# Fitting a helical minibinder to GreA

A surface that mixes oily and charged groups poses a chemical problem. Covering nonpolar side chains is usually favorable, but taking water away from a charge is costly unless a good partner replaces it. This site on GreA, a transcription elongation factor from Actinomycetota, has both kinds of group close together.

Target sequence: MPRHPRRAPIDGGVRSVSDTTTPQASYLTQDAFDRLKAELDHLSGEGRTEISRRIESAREEGDLRENGGYHAAKEEQGKMEARIRQLQQLLSTAIVGETPPDDGIVEPGMLVTVEMFGDKERFLLGSREITEEGLDVYSEKSPLGEAIMGKKSGEIATYTAPNGKEITVKILDAKPYTA

Starting binder: SREEEIEEAEEQIRQAKEMFNSVKDAIQRKMDDIENFDPDSEDFQEYLILKRKLRRAIMRRKRRLRRVRAQ

Modelled complex:
């Protein structure tokens, strides 16, 4: 710990005093990151300006039968601000385009093959925001994702189904995803 | 034996359907709880994933059973 009266934190290189509130980063492909960054820039700039204009215009008519118009604009603003917060958090913690080590350990960025319900399934462990044709993506933060995290090929993970029974997941393979 | 394969496949289908129905019911219960429903929650998203996996598993087992019966 620094003993100086004032710390001189290095931008982008110094974490907060605790990382336990952010248990794991989300994996994004470079293409997904670029698309989401552009969306964030648009929503927080032109998007905010436009929705504010629509709300103000609807408010000027707010005593009319345009209650639906004001309500709709406010609802859209709420969704937009929630999306902005979601994007800010995701992009600030994402592992972008970086492949994990090829050591067979399940972690974000792995293409994982499992056996569930007697059938094999293959998916990328990463953010749901990744969209690619023919690729299933499962969230690291989901119960399934948490159950298999850190497992190796040949290991078995379990988690609880809604009916109280355990769902068994056998790890068959984990390889770094290469787009 | 072939008869044993048919019986095993039928039991696997029955078990998968039972789990599918319980997941479908859990999804409906979450959606019916309008005041607390969060479609982005990890629990709800997991239920949607489970439903899809179970539907696929049922379809594959039915296809296998048809092939076994046809031989």
């Amino acid at each position: 710990m620094p003993r100086h009266p004032r710390r001189a934190p290095i931008d982008g290189g110094v974490r907060s005093v605790s990382d336990t509130t952010t248990p794991q980063a989300s994996y994004l492909t470079q293409d997904a990151f670029d698309r989401l960054k552009a969306e964030l820039d648009h929503l927080s700039g032109e998007g905010r300006t436009e929705i504010s204009r629509r709300i103000e215009s609807a408010r000027e008519e707010g005593d009319l039968r345009e209650n639906g118009g004001y309500h709709a604009a406010k609802e859209e603003q709420g969704k937009m601000e929630a999306r902005i917060r979601q994007l800010q958090q995701l992009l600030s913690t994402a592992i972008v385009g970086e492949t994990p080590p090829d050591d067979g350990i399940v972690e974000p960025g792995m293409l994982v093959t499992v056996e569930m319900f007697g059938d094999k399934e293959r998916f990328l462990l990463g953010s749901r925001e990744i969209t690619e044709e023919g690729l299933d993506v499962y969230s690291e933060k989901s119960p399934l994702g948490e159950a298999i995290m850190g497992k190796k090929s040949g290991e078995i993970a379990t988690y609880t189904a809604p009916n109280g029974k355990e769902i068994t997941v056998k790890i068959l393979d984990a390889k770094p995803y290469t787009a | 034996s072939r008869e044993e394969e048919i019986e095993e496949a039928e039991e696997q289908i029955r078990q998968a359907k039972e789990m599918f129905n319980s997941v479908k019911d859990a999804i409906q219960r979450k959606m019916d709880d309008i005041e607390n429903f969060d479609p982005d929650s990890e629990d709800f998203q997991e239920y949607l994933i489970l439903k899809r996996k179970l539907r696929r598993a049922i379809m594959r087992r039915k296809r296998r059973l048809r092939r076994v019966r046809a031989q």

All structures and binding effects here come from computation, not from measurement. Each step makes one or two swaps in the incumbent, the best design so far. The binder has 71 residues, and every residue named with a higher number belongs to GreA.

## Helix 2 and the strands around Phe117

What happens with Arg56 to His? The arginine, on the binder's helix 2, forms a salt bridge with GreA's Asp136.

Prediction: The rank is about the same, and the incumbent stays. His56 finds no steady partner, but the binder's Lys53 now pairs with Asp136, which may compensate.

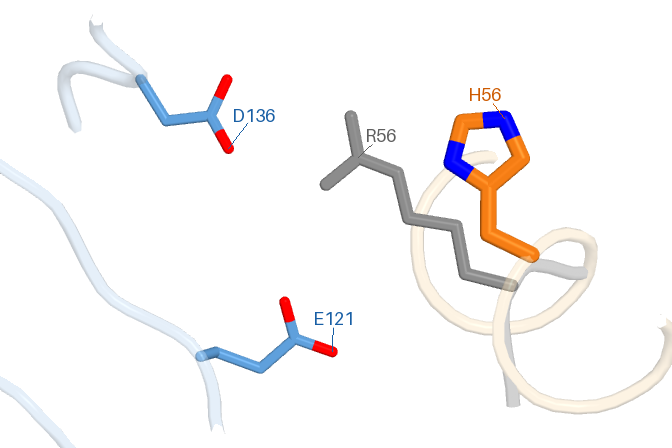
Arg56 to His, with the old side chain in gray, the new one in orange, and GreA's Glu121 and Asp136 in blue. Here and below, any dashes link polar atoms that lie close in one sampled model; the description keeps to bonds found in a majority of the models.

Does Arg60 to Gln matter? Farther along helix 2, this arginine only grazes GreA's Asp119.

Prediction: Binding is essentially unchanged in the model, and the swap is set aside. Glutamine's contact is just as faint, so there was probably little to lose.

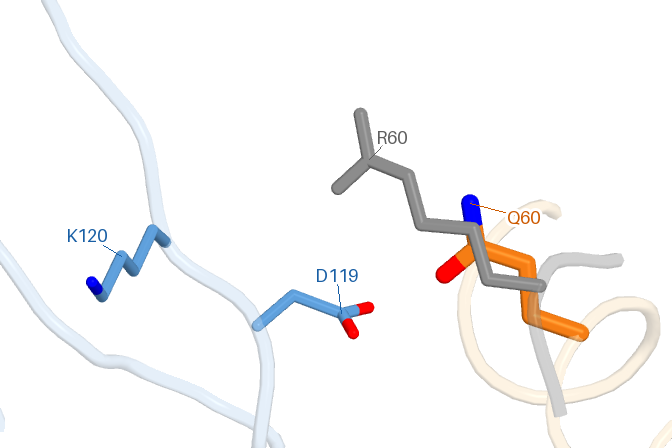
Arg60 to Gln beside GreA's Asp119 and Lys120.

How does Lys53 to Val fare? The lysine lies against GreA's Met116, Phe117, Glu121 and Tyr138, with a salt bridge to the glutamate and a hydrogen bond to the tyrosine.

Prediction: This design is predicted to bind far better and becomes the incumbent. Val53 still meets Met116, Phe117 and Glu121, although both polar links disappear, as do several helix 1 contacts. Beside methionine and phenylalanine, partly burying a charge may have cost more than those links repaid.

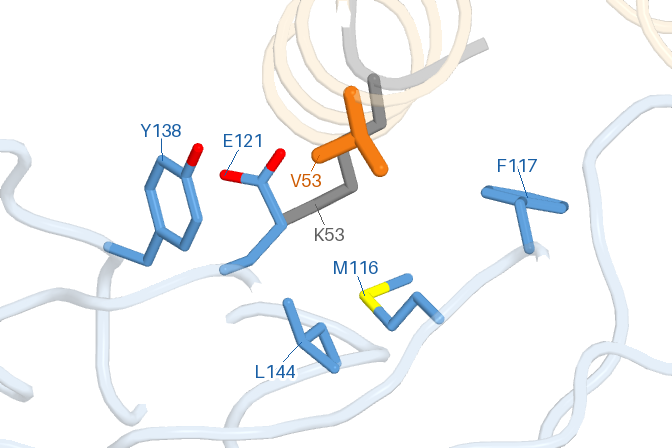
Lys53 to Val among GreA's Met116, Phe117, Glu121, Tyr138 and Leu144.

What about Ala16 to Leu together with Val53 to Leu? Ala16, on helix 1, has no lasting target contact, while Val53 rests on Met116, Phe117 and Glu121.

Prediction: The pair ranks better, and both swaps are carried forward. Leu53 keeps the same neighbors, Leu16 reaches Phe117, and the binder's Arg61 gains a salt bridge to Asp119. Fuller cover of the phenylalanine ring is a plausible reason, though this step cannot separate the swaps.

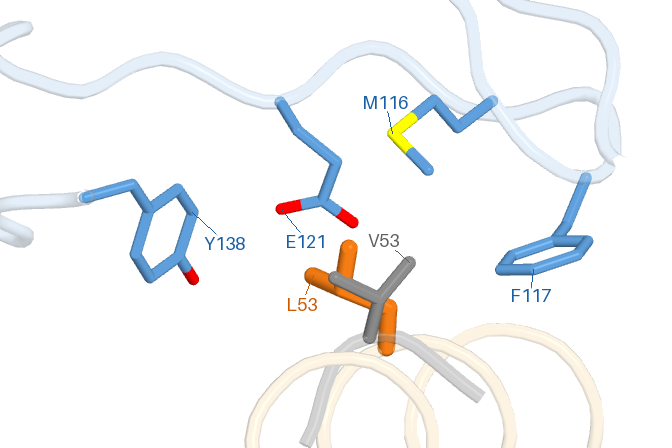
Val53 to Leu with GreA's Met116, Phe117, Glu121 and Tyr138.

What does Leu50 to Thr do? This helix 2 leucine also leans on Phe117.

Prediction: The result is a poorer predicted binder, so Leu50 stays. Threonine touches GreA's Pro162 instead of Phe117. Helix 1 gains contacts with Pro162 and Asn163, while the binder's Tyr47 loses its hydrogen bonds to their backbone. A shorter, more polar side chain probably covers the oily patch less well.

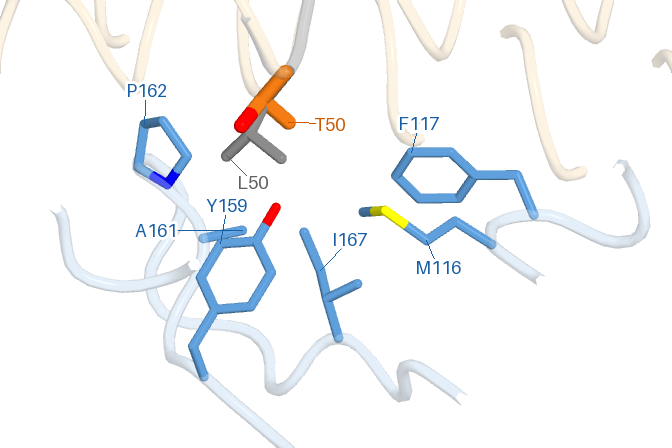
Leu50 to Thr amid GreA residues including Phe117, Pro162 and Ile167.

## The Arg128 and Pro162 loops

How do Glu42 to Tyr and Arg52 to Trp work together? On helix 2, Glu42 forms a salt bridge with GreA's Arg128 and touches Lys141, while Arg52 hydrogen-bonds to Tyr138.

Prediction: The predicted effect is negative, and neither swap is kept. Tyr42 still touches Lys141 but cannot make the salt bridge, and Trp52 only brushes Tyr138. Removing an acid from between basic neighbors may be the cost, though the bulky tryptophan could also contribute.

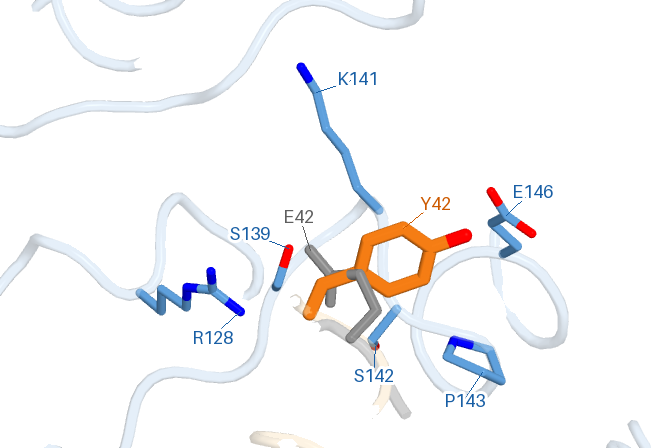
Glu42 to Tyr near GreA's Arg128, Ser139, Lys141 and Ser142.

What follows from Tyr47 to Leu? The tyrosine, on helix 2, sits against GreA's Pro162 and Asn163 and hydrogen-bonds to the backbone of both.

Prediction: By the model, this design is more likely to bind, and it takes over as incumbent. Leu47 touches both residues without the hydrogen bonds. On helix 1, Met19 leaves Phe117 and joins Ser22 against Lys165, while Ala26 meets Asn163. The smaller nonpolar side chain may let this loop settle more comfortably against both helices.

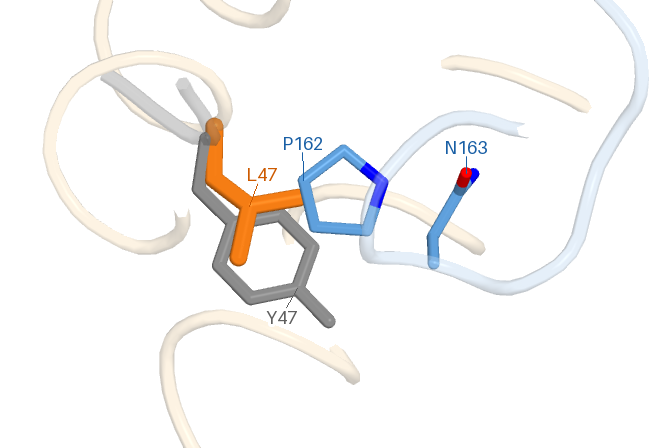
Tyr47 to Leu beside GreA's Pro162 and Asn163.

## Along the length of helix 2

What if Leu53 to Val is now made alone? The leucine contacts Met116, Phe117 and Glu121.

Prediction: The two designs rank about level, and Leu53 remains. Valine keeps Phe117 and Glu121 but loses Met116, and the binder's Met19 returns to Phe117. Either nonpolar residue seems to serve, hinting that Leu16 drove the earlier paired gain, although position 47 has changed since then.

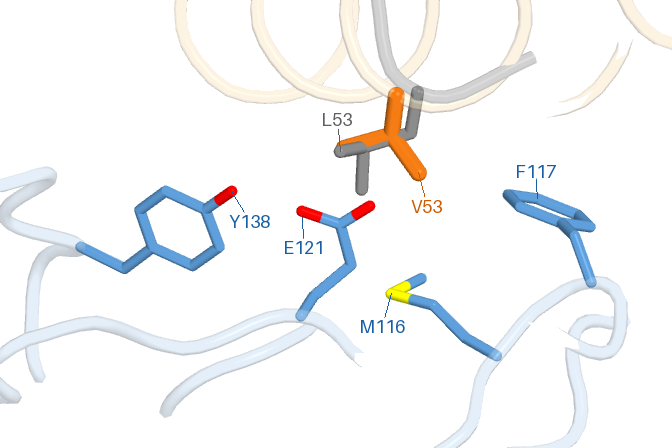
Leu53 to Val with GreA's Met116, Phe117, Glu121 and Tyr138.

Do Asp40 to Leu and Asp43 to Glu shift the balance? Asp40, in the binder's loop, hydrogen-bonds through its backbone to Arg128, and Asp43 on helix 2 touches Pro162.

Prediction: The predicted effect is neutral, so the incumbent holds. Both contacts survive, presumably because a backbone bond needs no particular side chain and glutamate closely resembles aspartate.

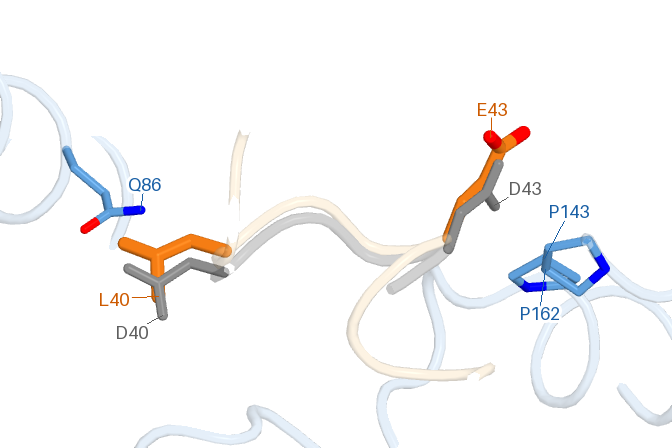
Asp43 to Glu and Asp40 to Leu, shown with GreA's Gln86, Pro143 and Pro162.

What comes of Arg61 to Pro? This helix 2 arginine hydrogen-bonds to the backbone of Phe117 and forms a salt bridge with Asp119.

Prediction: The rank hardly moves, and Arg61 is retained. Pro61 has no steady target contact, and proline usually strains a helix. The contacts do not explain why this is tolerated.

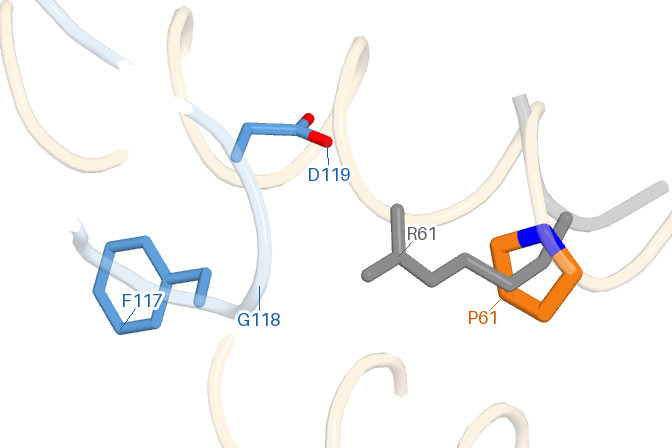
Arg61 to Pro near GreA's Phe117, Gly118 and Asp119.

How does the design respond to Leu47 to Asn with Ile49 to Lys? Leu47 lies against Pro162 and Asn163, and Ile49 against GreA's Tyr138.

Prediction: It is predicted to bind far worse, and both swaps are dropped. Asn47 retains only Pro162, while Lys49 still touches Tyr138 and adds a hydrogen bond to the backbone of Val137. Both swaps put polar groups where nonpolar ones met the target, so the cost of shedding water is a likely cause. Neither can be blamed alone.

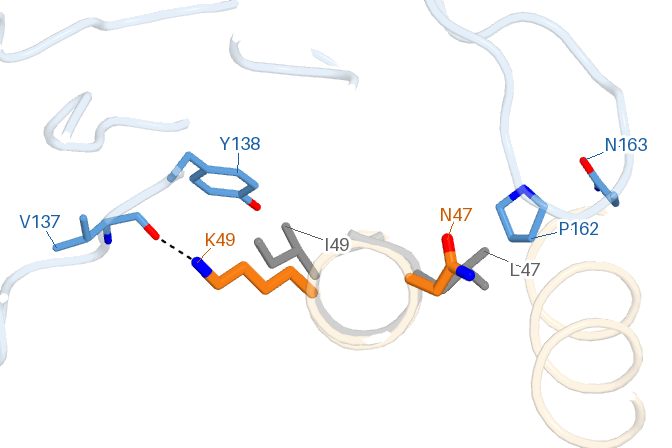
Ile49 to Lys and Leu47 to Asn with GreA's Val137, Tyr138, Pro162 and Asn163.

## The Arg128 edge and helix 1

Does the shorter acid in Glu42 to Asp make a difference? In the incumbent, Glu42 pairs with Arg128, hydrogen-bonds to Ser139 and touches Lys141 and Ser142.

Prediction: Modelled binding is much the same, and Glu42 stays. Aspartate loses the Ser139 bond but keeps the rest, suggesting that charge matters more here than reach.

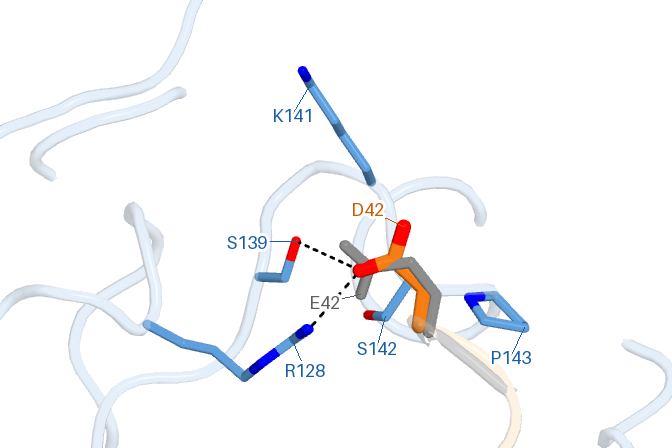
Glu42 to Asp among GreA's Arg128, Ser139, Lys141 and Ser142.

And Asp40 to Trp? The loop aspartate meets Arg128 through a hydrogen bond from its own backbone.

Prediction: The variant ranks alongside the incumbent without replacing it. Trp40 only skims Arg128 and the hydrogen bond is gone, so that bond appears dispensable.

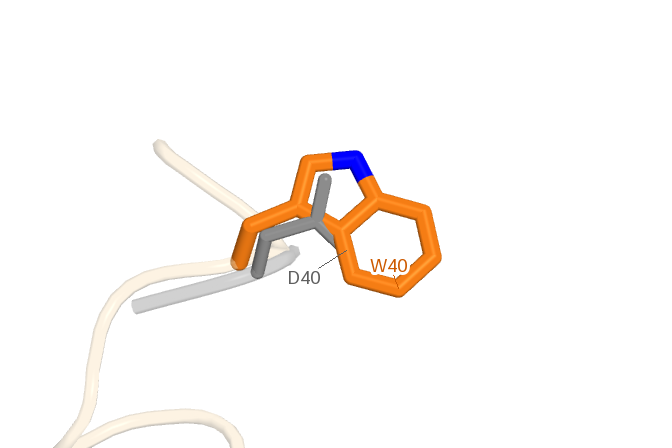
Asp40 to Trp, with no GreA residue close enough to draw.

What do Ala9 to Leu and Gln15 to Lys bring? Neither helix 1 residue is in steady contact with GreA.

Prediction: There is no appreciable change in rank, and neither is adopted. The new side chains also stay clear of the target, which probably accounts for the result.

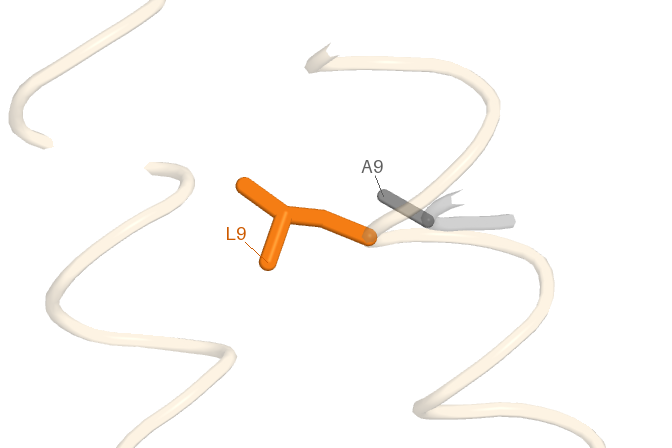
Ala9 to Leu, with no GreA residue near enough to show.

## The face from Arg128 to Tyr159

What happens when Glu42 to Asp comes with Arg52 to Gly? Glu42 engages Arg128, Ser139, Lys141 and Ser142, and Arg52 hydrogen-bonds to Tyr138.

Prediction: The model finds this design about as likely to bind, so the incumbent stands. Asp42 preserves the salt bridge, while Gly52 loses touch with the target. Arg52's bond thus looks expendable, and the earlier setback at these positions more likely came from losing the acid or adding bulk.

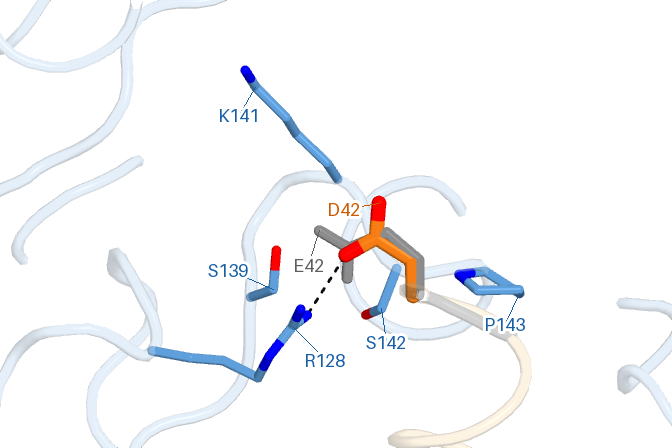
Glu42 to Asp beside GreA's Arg128, Ser139, Lys141 and Ser142.

Where do Glu46 to Asn and Leu47 to Met leave the design? Glu46, on helix 2, nestles among GreA's Pro143, Leu144, Tyr159 and Pro162, hydrogen-bonding to Tyr159 and the Leu144 backbone. Leu47 touches Pro162 and Asn163.

Prediction: The design ranks worse and is not kept. Asn46 holds the backbone bond and still touches Pro143 and Tyr159, but loses the tyrosine hydrogen bond and its other packing. Met47 keeps only Pro162. Asparagine may be too short for this niche, although methionine could share the blame.

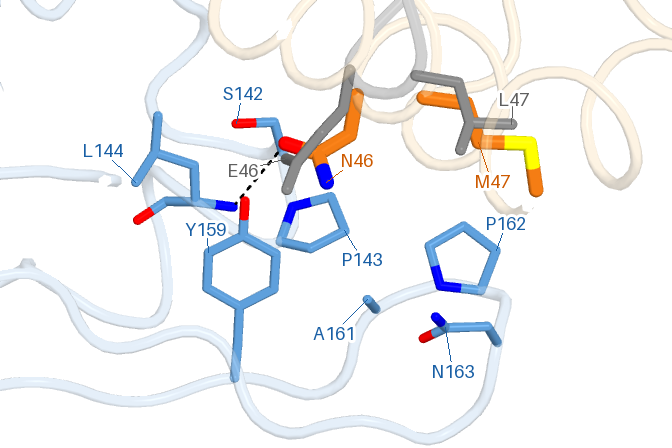
Glu46 to Asn and Leu47 to Met with GreA's Pro143, Leu144, Tyr159, Pro162 and Asn163.

What is the effect of Val23 to Leu with Gln45 to Asp? Val23 on helix 1 scarcely reaches Asn163, and Gln45 on helix 2 rests against Arg128.

Prediction: Predicted binding stays about level, and the incumbent is unchanged. Leu23 settles against Asn163 and Asp45 adds a salt bridge to Arg128, but the binder's Leu16 loses Phe117. The gains and the loss may cancel.

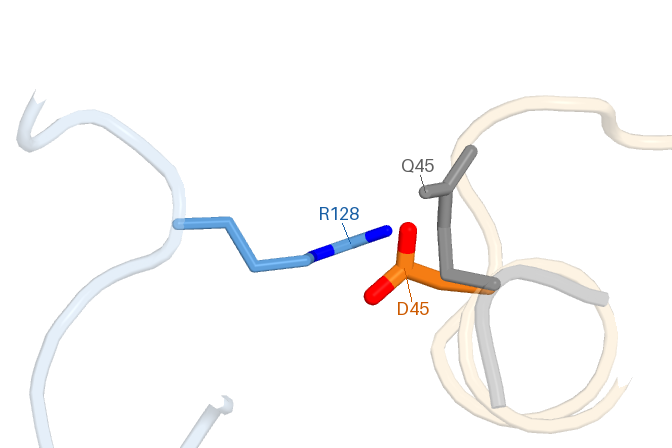
Gln45 to Asp beside GreA's Arg128.

## What GreA wants from a binder

The best design overall carries Ala16 to Leu, Tyr47 to Leu and Lys53 to Leu. It ranks far better than the start, and its interface is predicted with confidence.

Final sequence: SREEEIEEAEEQIRQLKEMFNSVKDAIQRKMDDIENFDPDSEDFQELLILKRLLRRAIMRRKRRLRRVRAQ

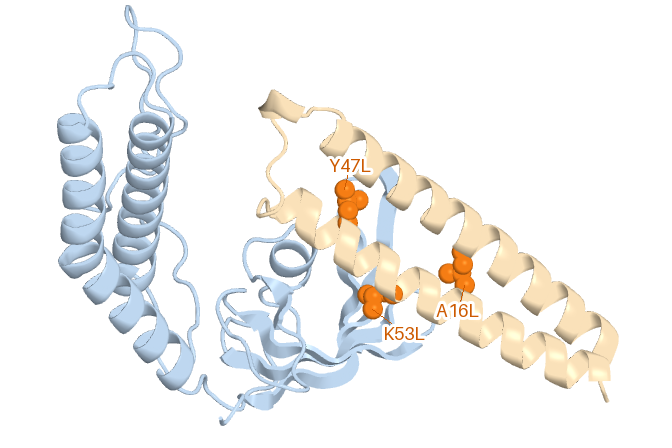
The whole final complex, with GreA in pale blue, the binder in pale orange and the side chains that differ from the start as orange spheres.

The predictions favor nonpolar cover around GreA's Phe117: valine or leucine at binder position 53, leucine at 50 and probably leucine at 16. Leu54 also sits there but is never varied. Against the Pro162 loop, they prefer leucine to tyrosine at 47.

Among polar contacts, they appear to favor an acid at 42 facing Arg128, and glutamate at 46 reaching Tyr159 and the Leu144 backbone, though the evidence for needing either comes from paired swaps. Positions 9, 15, 23, 40, 43, 45, 56, 60 and 61 tolerate the swaps tried.

The predictions argue against lysine at 53, threonine at 50, polar residues at 47 and 49 together, and large aromatics at 42 and 52 together. At the center of this site, a well-fitted nonpolar side chain is expected to serve better than one that makes extra hydrogen bonds or a salt bridge.